# Redesigning a Helical Minibinder Against a Bacterial HEPN Domain

The target was a bacterial HEPN domain-containing protein, shown here as a sequence that may be one domain of a longer chain. HEPN domains are small helical folds, and many of them act as RNA-cutting enzymes.

Target sequence: MEQLKEDIGTRKDLCLYRIKTAKDNLRSARILLEAEEYKSANNRAYYAVFHALNAIHALNGNAFKRHKEAIANFNKNYVKTEIFPRSIGRKIGEAEEIRHASDYDDFYIASREESQRQVIVAEEFIQMVEEYCEKIADDESKTGECTEK

The modelled site was mostly helical and chemically mixed. Target Ser28, Ile31 and Leu32 offered a largely nonpolar patch. Glu37, on a loop, added negative charge, while Arg44, Arg66 and Arg99 added positive charge. Tyr47 and Tyr104 supplied aromatic surface.

The binder was a 90-residue minibinder.

Starting binder: QTLEEVLEDVASKPDELAKEPSDFVIDESLAAALRSILANNPGIDADGLVDSALEKYEGDKLAEVLLLKTMNHLDFIEEELIEEEEAASQ

Predicted complex (target, then binder):
């Protein structure tokens, strides 16, 4: 049982690290948005979302190399189950599509309004992930207070 | 050549690489260097190294943008390397 708490502590540390990484990418997206680099801003906004999504996976001891698998698992276990709103699942899918178009479609034209929206989505999702991780930490802290100190 | 050295080359004299952010393109030489570094150093913390360079060049708007466009290309390469590993294992 002590191994479970150490495993949870390691998962919590990785979760917090990925939330920090997500916030760093959000800040980078804002730099690119101000520079009117809209395709590049869309990419950083997507990676902010992706790192925040993977913070949830880290908390549950899961890791995915492929973006599609990570997103599909999140949608199945956290969006379809309504732990996170269905609207955020749609917005995550749209962010990936816009990132993909920005990377691979030579005729894709990214606008300021689109990039501003993608930054907002990333900010919203990071906040939802922080709140979720804080709730999980609070529940474990209450259990820990009963058994050790 | 290390990723830290490449990032420094991008950020230290950014006006020699581009007058404006949109003028900066990852050419074949830079792309090959980045790819070689990532392929030979699995598990490298490229995001952490870019973040360190961004801190060093904080306030230099052109340098910051060029570093971030390089970061985008590093992510592109990482996804390609994953796809190639999967293809090779099938």
């Amino acid at each position: 049982m002590e191994q479970l708490k150490e495993d949870i502590g390691t998962r919590k540390d990785l979760c917090l690290y990925r939330i920090k990484t997500a916030k760093d990418n959000l800040r980078s997206a804002r730099i690119l948005l101000e520079a009117e680099e809209y395709k590049s801003a869309n990419n950083r906004a997507y990676y902010a979302v992706f790192h925040a999504l993977n913070a949830i996976h880290a908390l549950n001891g899961n890791a995915f190399k492929r973006h599609k698998e990570a997103i599909a698992n999140f949608n199945k276990n956290y969006v379809k189950t309504e732990i996170f709103p269905r609207s955020i699942g749609r917005k995550i899918g749209e962010a990936e599509e816009i990132r993909h178009a920005s990377d691979y479609d030579d005729f894709y034209i990214a606008s300021r309004e689109e990039s501003q929206r993608q930054v907002i989505v990333a900010e919203e999702f990071i906040q939802m992930v922080e709140e979720y991780c804080e709730k999980i930490a609070d529940d474990e802290s209450k259990t820990g207070e009963c058994t050790e100190k | 050549q290390t990723l830290e050295e490449v990032l420094e080359d991008v950020a230290s004299k950014p006006d020699e690489l581009a007058k404006e952010p949109s003028d900066f393109v990852i050419d074949e030489s830079l792309a090959a260097a980045l790819r070689s570094i990532l392929a030979n150093n699995p598990g490298i913390d490229a995001d952490g190294l870019v973040d360190s360079a961004l801190e060093k060049y904080e306030g230099d708007k052109l340098a910051e943008v060029l570093l971030l466009k390089t970061m985008n290309h590093l992510d592109f390469i990482e996804e390609e390397l994953i796809e190639e590993e999967e293809a090779a294992s099938q």

Most of its contacts came from helix 4. There, binder Leu68 sat on the nonpolar patch, Lys69 paired with target Glu37, and Asp75 paired with target Arg44. Binder Glu79 and Glu86 formed salt bridges with target Arg99 and Arg66. Two loop residues, Pro21 and Ser22, also touched Glu37.

Structures and binding effects alike were computed, the latter from how a structure prediction model judged each interface; nothing was measured. Each variant was compared with the best design so far, called the reference.

## Met71Trp

The first variant carried Met71Trp, and its modelled interaction was much weaker, so the reference stayed. Binder Met71, on helix 4, had lain against target Arg44, and Trp71 did the same. The contacts therefore didn't explain the loss; tryptophan's larger bulk may have fitted poorly.

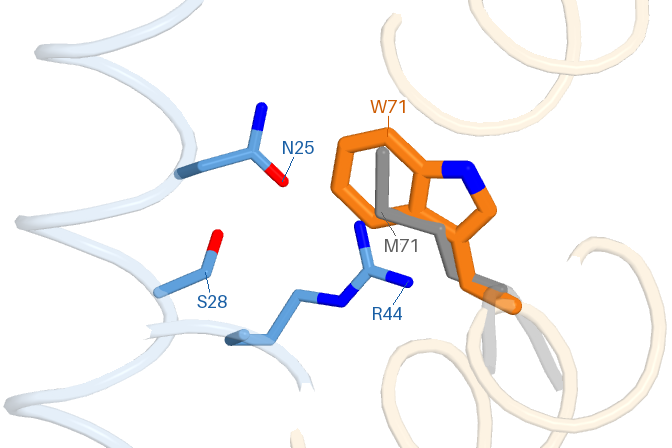
Close-up of Met71Trp, with the old side chain gray, the new one orange and target residues Asn25, Ser28 and Arg44 blue. The close-ups each come from a single predicted structure, whose polar contacts are dashed; the text follows the consensus of the predictions, so the two can differ.

## Glu85Val

The mutation Glu85Val weakened the modelled interaction, and the reference was kept. Binder Glu85, further along helix 4, made only slight contact with target Lys65, and Val85 made none that lasted. Losing a negative charge near a lysine probably mattered, even without a firm salt bridge.

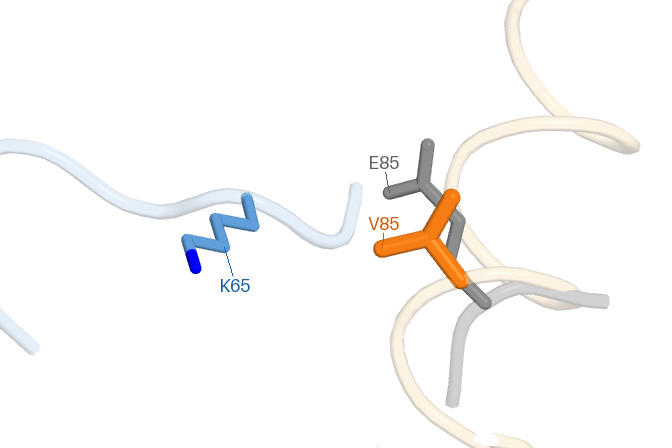
Close-up of Glu85Val beside target Lys65.

## Met71Asp

With Met71Asp, the predicted interaction became far weaker, and the design was not carried forward. Aspartate's negative charge might seem suited to target Arg44, which Met71 had touched. However, the model gave no dependable placement for Asp71, so the contacts couldn't say why it failed. Opposite charge alone was evidently not enough here.

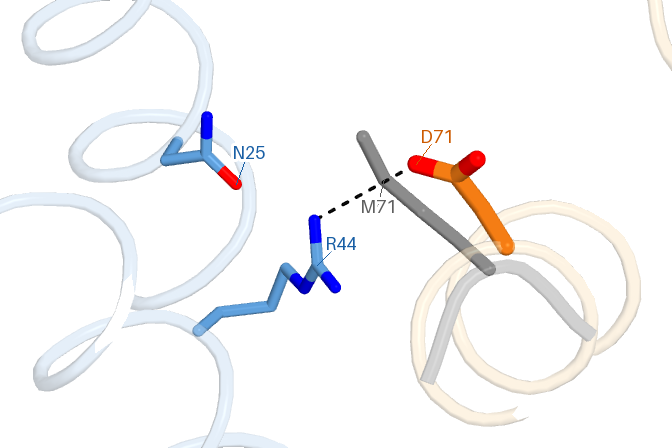
Close-up of Met71Asp with target residues Asn25 and Arg44.

## Leu68Ile + Met71Gln

Together, Leu68Ile and Met71Gln made the modelled interaction much weaker, leaving the reference in place. Binder Ile68 still covered target Ser28, Ile31 and Leu32, and also reached Arg44; Gln71 kept the Arg44 contact. Elsewhere, the salt bridge to target Arg66 passed from binder Glu86 to Glu83. These contacts looked largely preserved, so they didn't account for the drop, and the pair couldn't be separated.

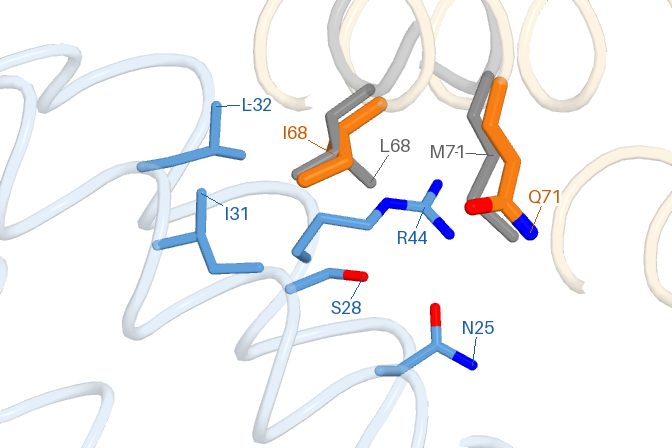
Close-up of Leu68Ile + Met71Gln with target residues Asn25, Ser28, Ile31, Leu32 and Arg44.

## Phe76Lys

Phe76Lys gave a stronger modelled interaction and became the new reference. Binder Phe76, on helix 4, had rested against target Tyr104. Lys76 kept that contact, added one with Asp103, and its side chain hydrogen-bonded to the Asp103 backbone. A positive, flexible side chain probably suited this polar spot beside an acidic residue better than a purely nonpolar ring. Binder Glu80 also gained a hydrogen bond to Tyr104, although Glu79 lost one to target Tyr47.

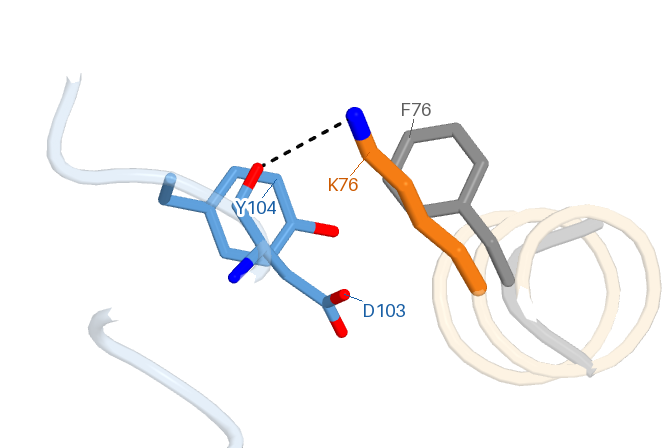
Close-up of Phe76Lys with target residues Asp103 and Tyr104.

## Lys69Glu

Lys69Glu, tested on the reference with Lys76, made the predicted interaction much weaker and was dropped. Binder Lys69 had formed a salt bridge with target Glu37. Glu69 instead placed a second negative charge near it, and a new hydrogen bond to target Ser40 apparently did not compensate. Charge repulsion was the likely reason.

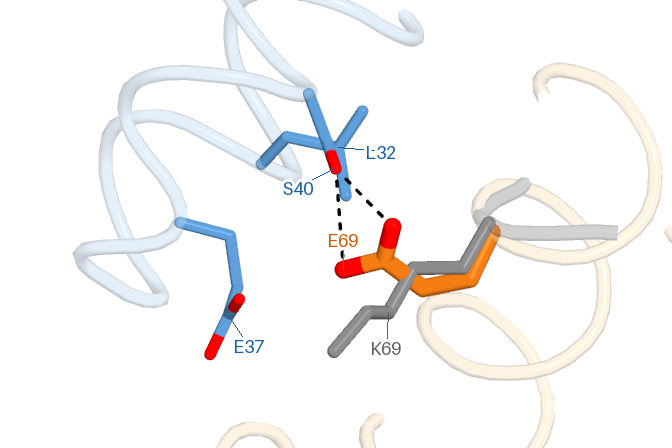
Close-up of Lys69Glu with target residues Leu32, Glu37 and Ser40.

## Leu49Ala + Met71Tyr

Leu49Ala and Met71Tyr, made together, left the modelled interaction about level, and the reference didn't change. Binder residue 49, on helix 3, had no lasting target contact as either leucine or alanine. Tyr71 kept Met71's contact with target Arg44, which fits the flat result.

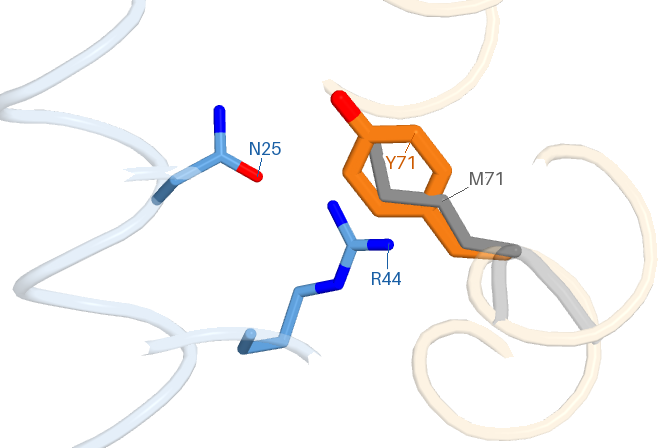
Close-up of Met71Tyr with target residues Asn25 and Arg44.

## Asn72Thr + Glu80Trp

The variant with Asn72Thr and Glu80Trp had a far weaker modelled interaction, so the reference was retained. Binder Asn72 had hydrogen-bonded to target Arg44 and to the Ser40 backbone while touching Asn43; Thr72 kept only a trace of contact with Ser40. Binder Glu80 lost its hydrogen bond to target Tyr104, and Trp80 found no stable replacement. The loss of polar contacts at both positions probably contributed, in unknown shares.

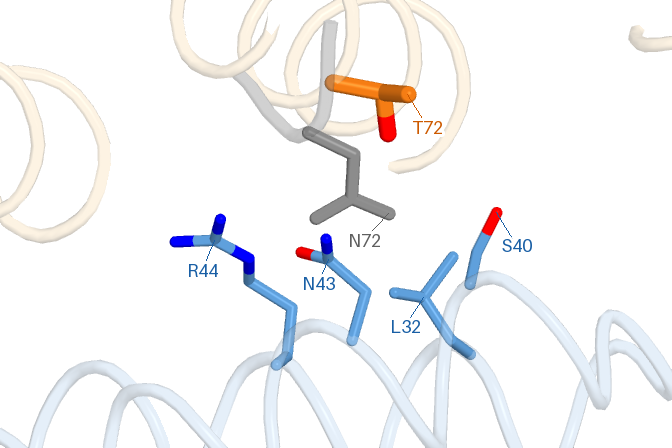
Close-up of Asn72Thr with target residues Leu32, Ser40, Asn43 and Arg44.

## Met71Tyr

On its own, Met71Tyr produced essentially no change in the modelled interaction, and the reference stood. Binder Tyr71 again lay against target Arg44, as Met71 had, and binder Glu64 gained a contact with target Ile31. An aromatic ring can rest well against arginine, but here it seemed merely equivalent to methionine.

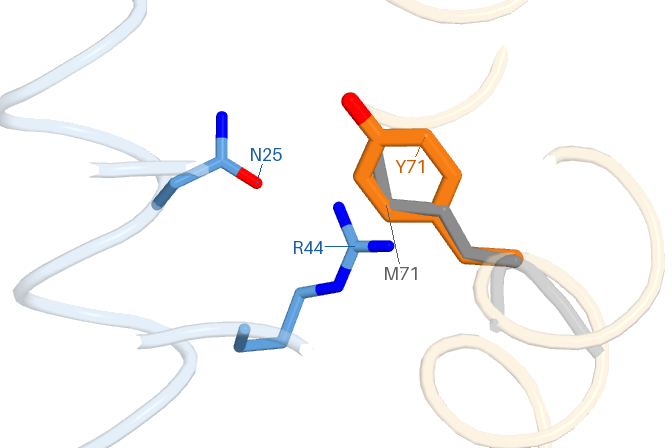
Close-up of Met71Tyr with target residues Asn25 and Arg44.

## Asp75Met + Ile82Val

Asp75Met plus Ile82Val sharply weakened the predicted interaction and was set aside. Binder Asp75 had formed a salt bridge with target Arg44 and touched Tyr47; Met75 kept only the Tyr47 contact. Binder residue 82 grazed target Lys65 and Arg66 both before and after. Methionine's inability to answer Arg44 with a polar group was a plausible cause, though the mutations weren't separated.

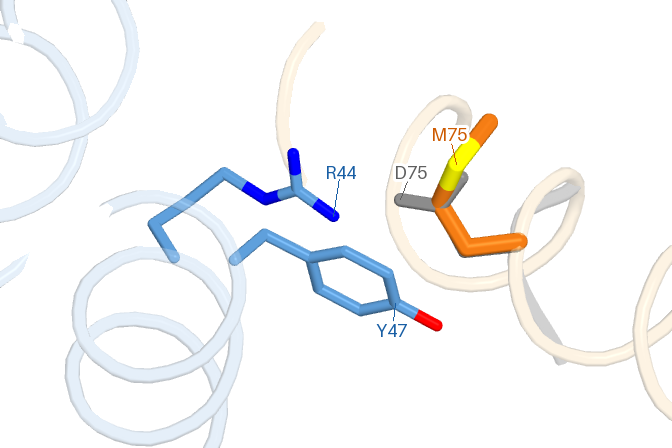
Close-up of Asp75Met with target residues Arg44 and Tyr47.

## Lys69Glu + Lys76Pro

Combining Lys69Glu with Lys76Pro made the modelled interaction much weaker, and the reference remained. The model placed neither new residue reliably. The binder's Lys69 salt bridge to target Glu37 and Lys76 contacts with Asp103 and Tyr104 were therefore no longer supported. Proline tends to disrupt helices, but Lys69Glu had already done great harm alone, so proline's share was unclear.

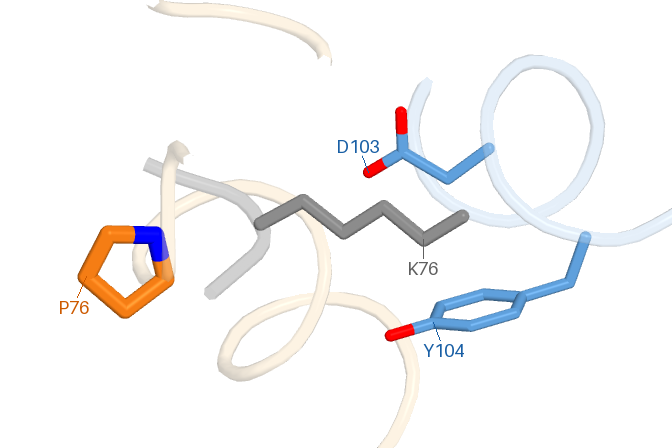
Close-up of Lys76Pro, laid onto the earlier design's pose, with target residues Asp103 and Tyr104.

## Lys69Gln

Lys69Gln weakened the modelled interaction, and the reference was unchanged. Binder Gln69 still reached target Glu37, but through a hydrogen bond instead of lysine's salt bridge. Removing the positive charge probably cost part of that attraction.

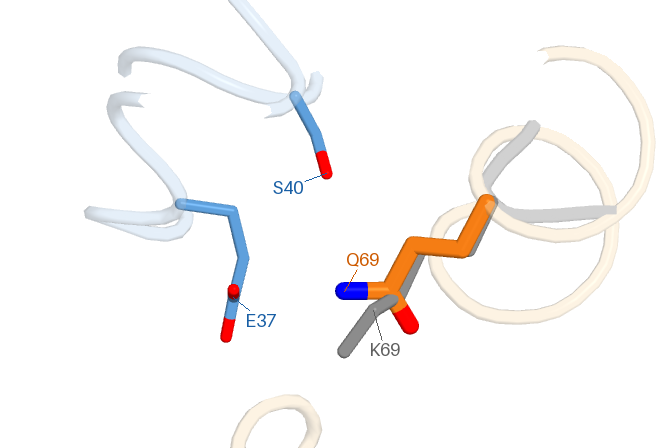
Close-up of Lys69Gln with target residues Glu37 and Ser40.

## Met71Tyr + Asp75Ser

Met71Tyr and Asp75Ser together strengthened the modelled interaction, and this pair became the new reference. Binder Tyr71 still lay against target Arg44. Ser75 exchanged aspartate's salt bridge with Arg44 for a hydrogen bond and kept touching Tyr47. Since Met71Tyr alone had been neutral, the gain depended on Asp75Ser, either by itself or in combination; a small polar side chain may simply have fitted better. Binder Asp47 also gained contact with target Thr21, and the Arg66 salt bridge moved from binder Glu86 to Glu83.

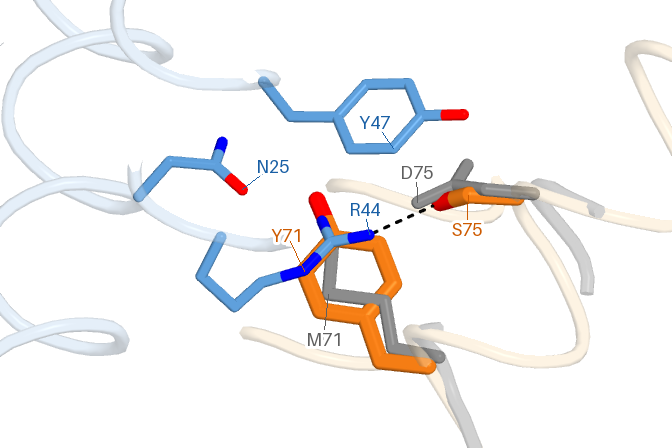
Close-up of Met71Tyr + Asp75Ser with target residues Asn25, Arg44 and Tyr47.

## Lys69Arg

Against this updated reference, Lys69Arg gave a weaker predicted interaction and was not kept. Binder Arg69 retained the positive charge but had only marginal contact with target Glu37 and Ser40, losing lysine's salt bridge. The contacts of binder Pro21 and Ser22 with Glu37 vanished too. Arginine's larger head group may have fitted poorly, so charge alone did not suffice.

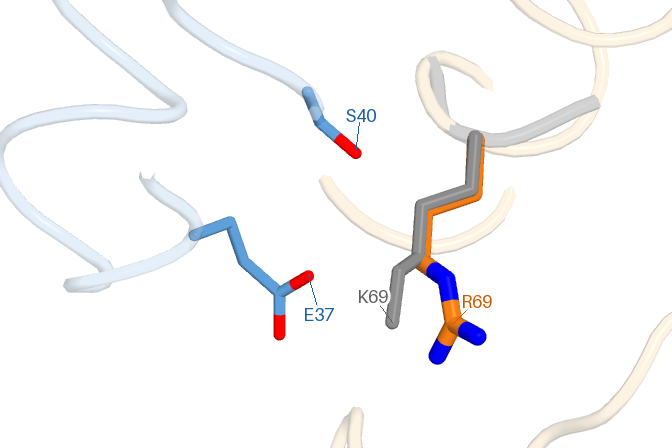
Close-up of Lys69Arg with target residues Glu37 and Ser40.

## Leu68Tyr + Glu85Asp

With Leu68Tyr and Glu85Asp, the modelled interaction was far weaker, and the reference held. Binder Leu68 had covered target Ser28, Ile31 and Leu32, while Glu85 had formed a salt bridge with Lys65. Neither replacement was placed reliably. A bulkier, more polar tyrosine might suit the nonpolar patch less well, but the pair left the cause open.

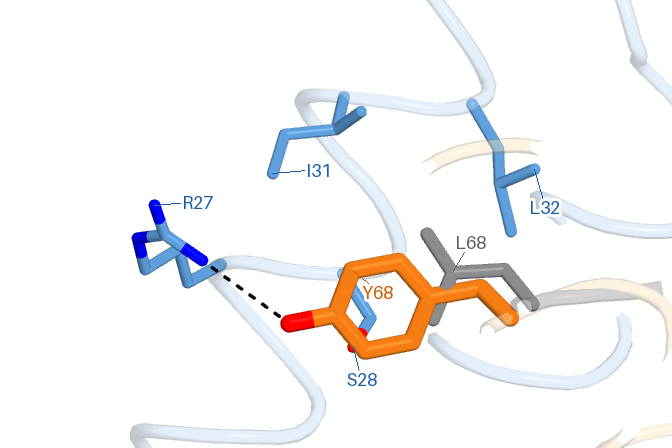
Close-up of Leu68Tyr with target residues Arg27, Ser28, Ile31 and Leu32.

## Asp47Asn + Asn72His

Asp47Asn and Asn72His together left the modelled interaction roughly where it was, with no change of reference. Binder Asn47 kept its contact with target Thr21 and added hydrogen bonds to Asp24 and Asn25. His72 stayed near Ser40 and Asn43, losing the hydrogen bond to Arg44 but gaining one to Asp103. Gains and losses seemed to balance.

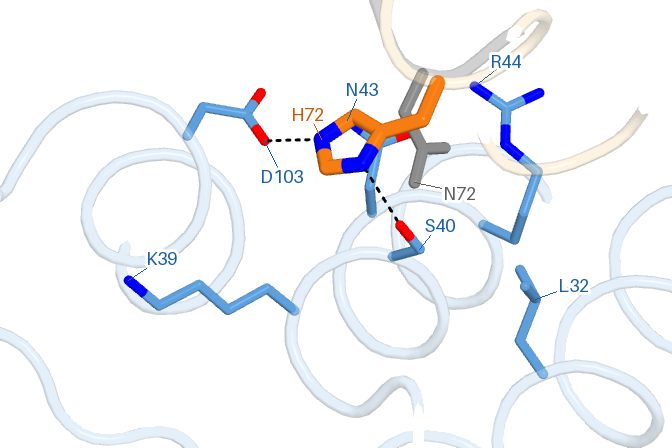
Close-up of Asn72His with target residues Leu32, Lys39, Ser40, Asn43, Arg44 and Asp103.

## Glu83Leu

Glu83Leu brought no real change in the modelled interaction, so the reference stayed. Binder Leu83 gave up the salt bridge with target Arg66 and hardly met that residue. Binder Glu86 formed one instead, which probably covered the loss.

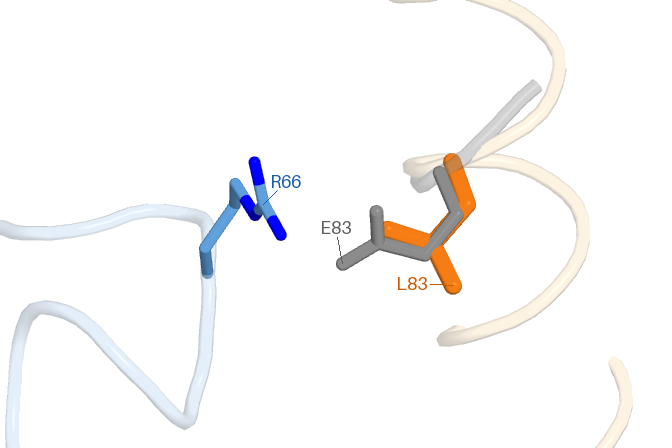
Close-up of Glu83Leu beside target Arg66.

## Ile82Leu

Ile82Leu also left the predicted interaction about even, and the reference was kept. Binder Leu82 touched target Lys65, as Ile82 had, and reached Arg66 too. The Arg66 salt bridge shifted from binder Glu83 to Glu86. Swapping two nonpolar side chains of similar size seemed to matter little.

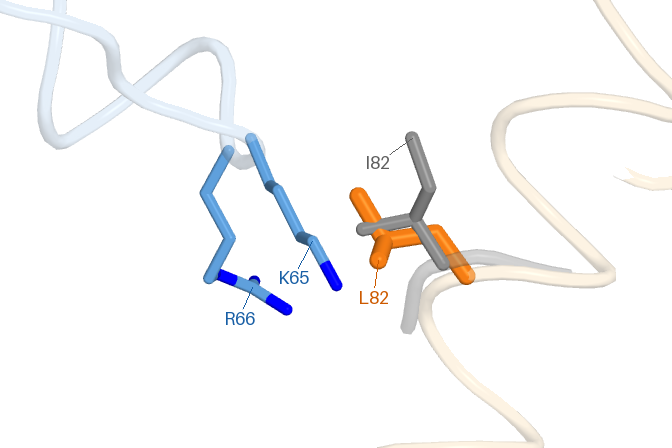
Close-up of Ile82Leu with target residues Lys65 and Arg66.

## The Final Design

The overall best was the design carrying Phe76Lys, Met71Tyr and Asp75Ser, with a stronger modelled interaction than the starting binder. Whether it really binds is unknown.

Final binder: QTLEEVLEDVASKPDELAKEPSDFVIDESLAAALRSILANNPGIDADGLVDSALEKYEGDKLAEVLLLKTYNHLSKIEEELIEEEEAASQ

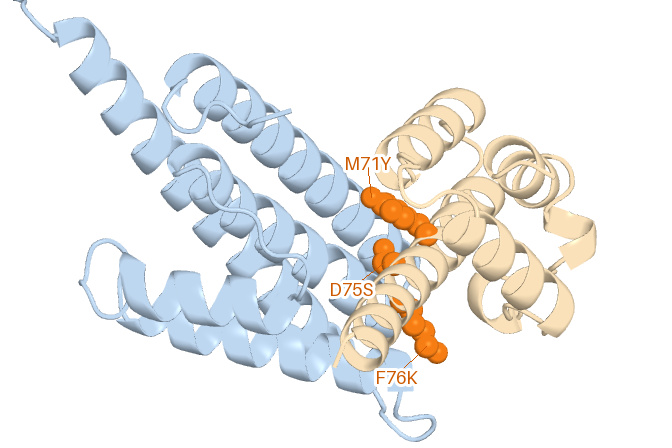
The whole final complex, with the target pale blue, the binder pale orange and the side chains that differ from the start shown as orange spheres.

## What This Target Wants From a Binder

The predictions favored a helix 4 that matched each part of the site in turn. Position 69 gave the clearest lesson: lysine suited target Glu37, while glutamate, glutamine and arginine were all weaker. Position 76 favored lysine over phenylalanine beside Asp103 and Tyr104.

Facing target Arg44, position 71 accepted methionine or tyrosine, but tryptophan and aspartate were best avoided. Position 75 appeared to want a small polar residue. Serine did well alongside Tyr71, whereas methionine did badly alongside Val82.

Leucine at position 68 suited the nonpolar patch, though its replacements were tested only in pairs. Asparagine worked at 72. Histidine held level when paired with Asn47, while threonine fared badly in a pair with Trp80.

Near target Lys65 and Arg66, negative charge helped, but not equally everywhere. Glu85 was worth keeping over valine, whereas Glu83 could be replaced while Glu86 remained. Position 82 accepted isoleucine or leucine. Overall, the predictions favored matching charge, size and polarity together, since an apparently suitable contact did not guarantee a stronger modelled interaction.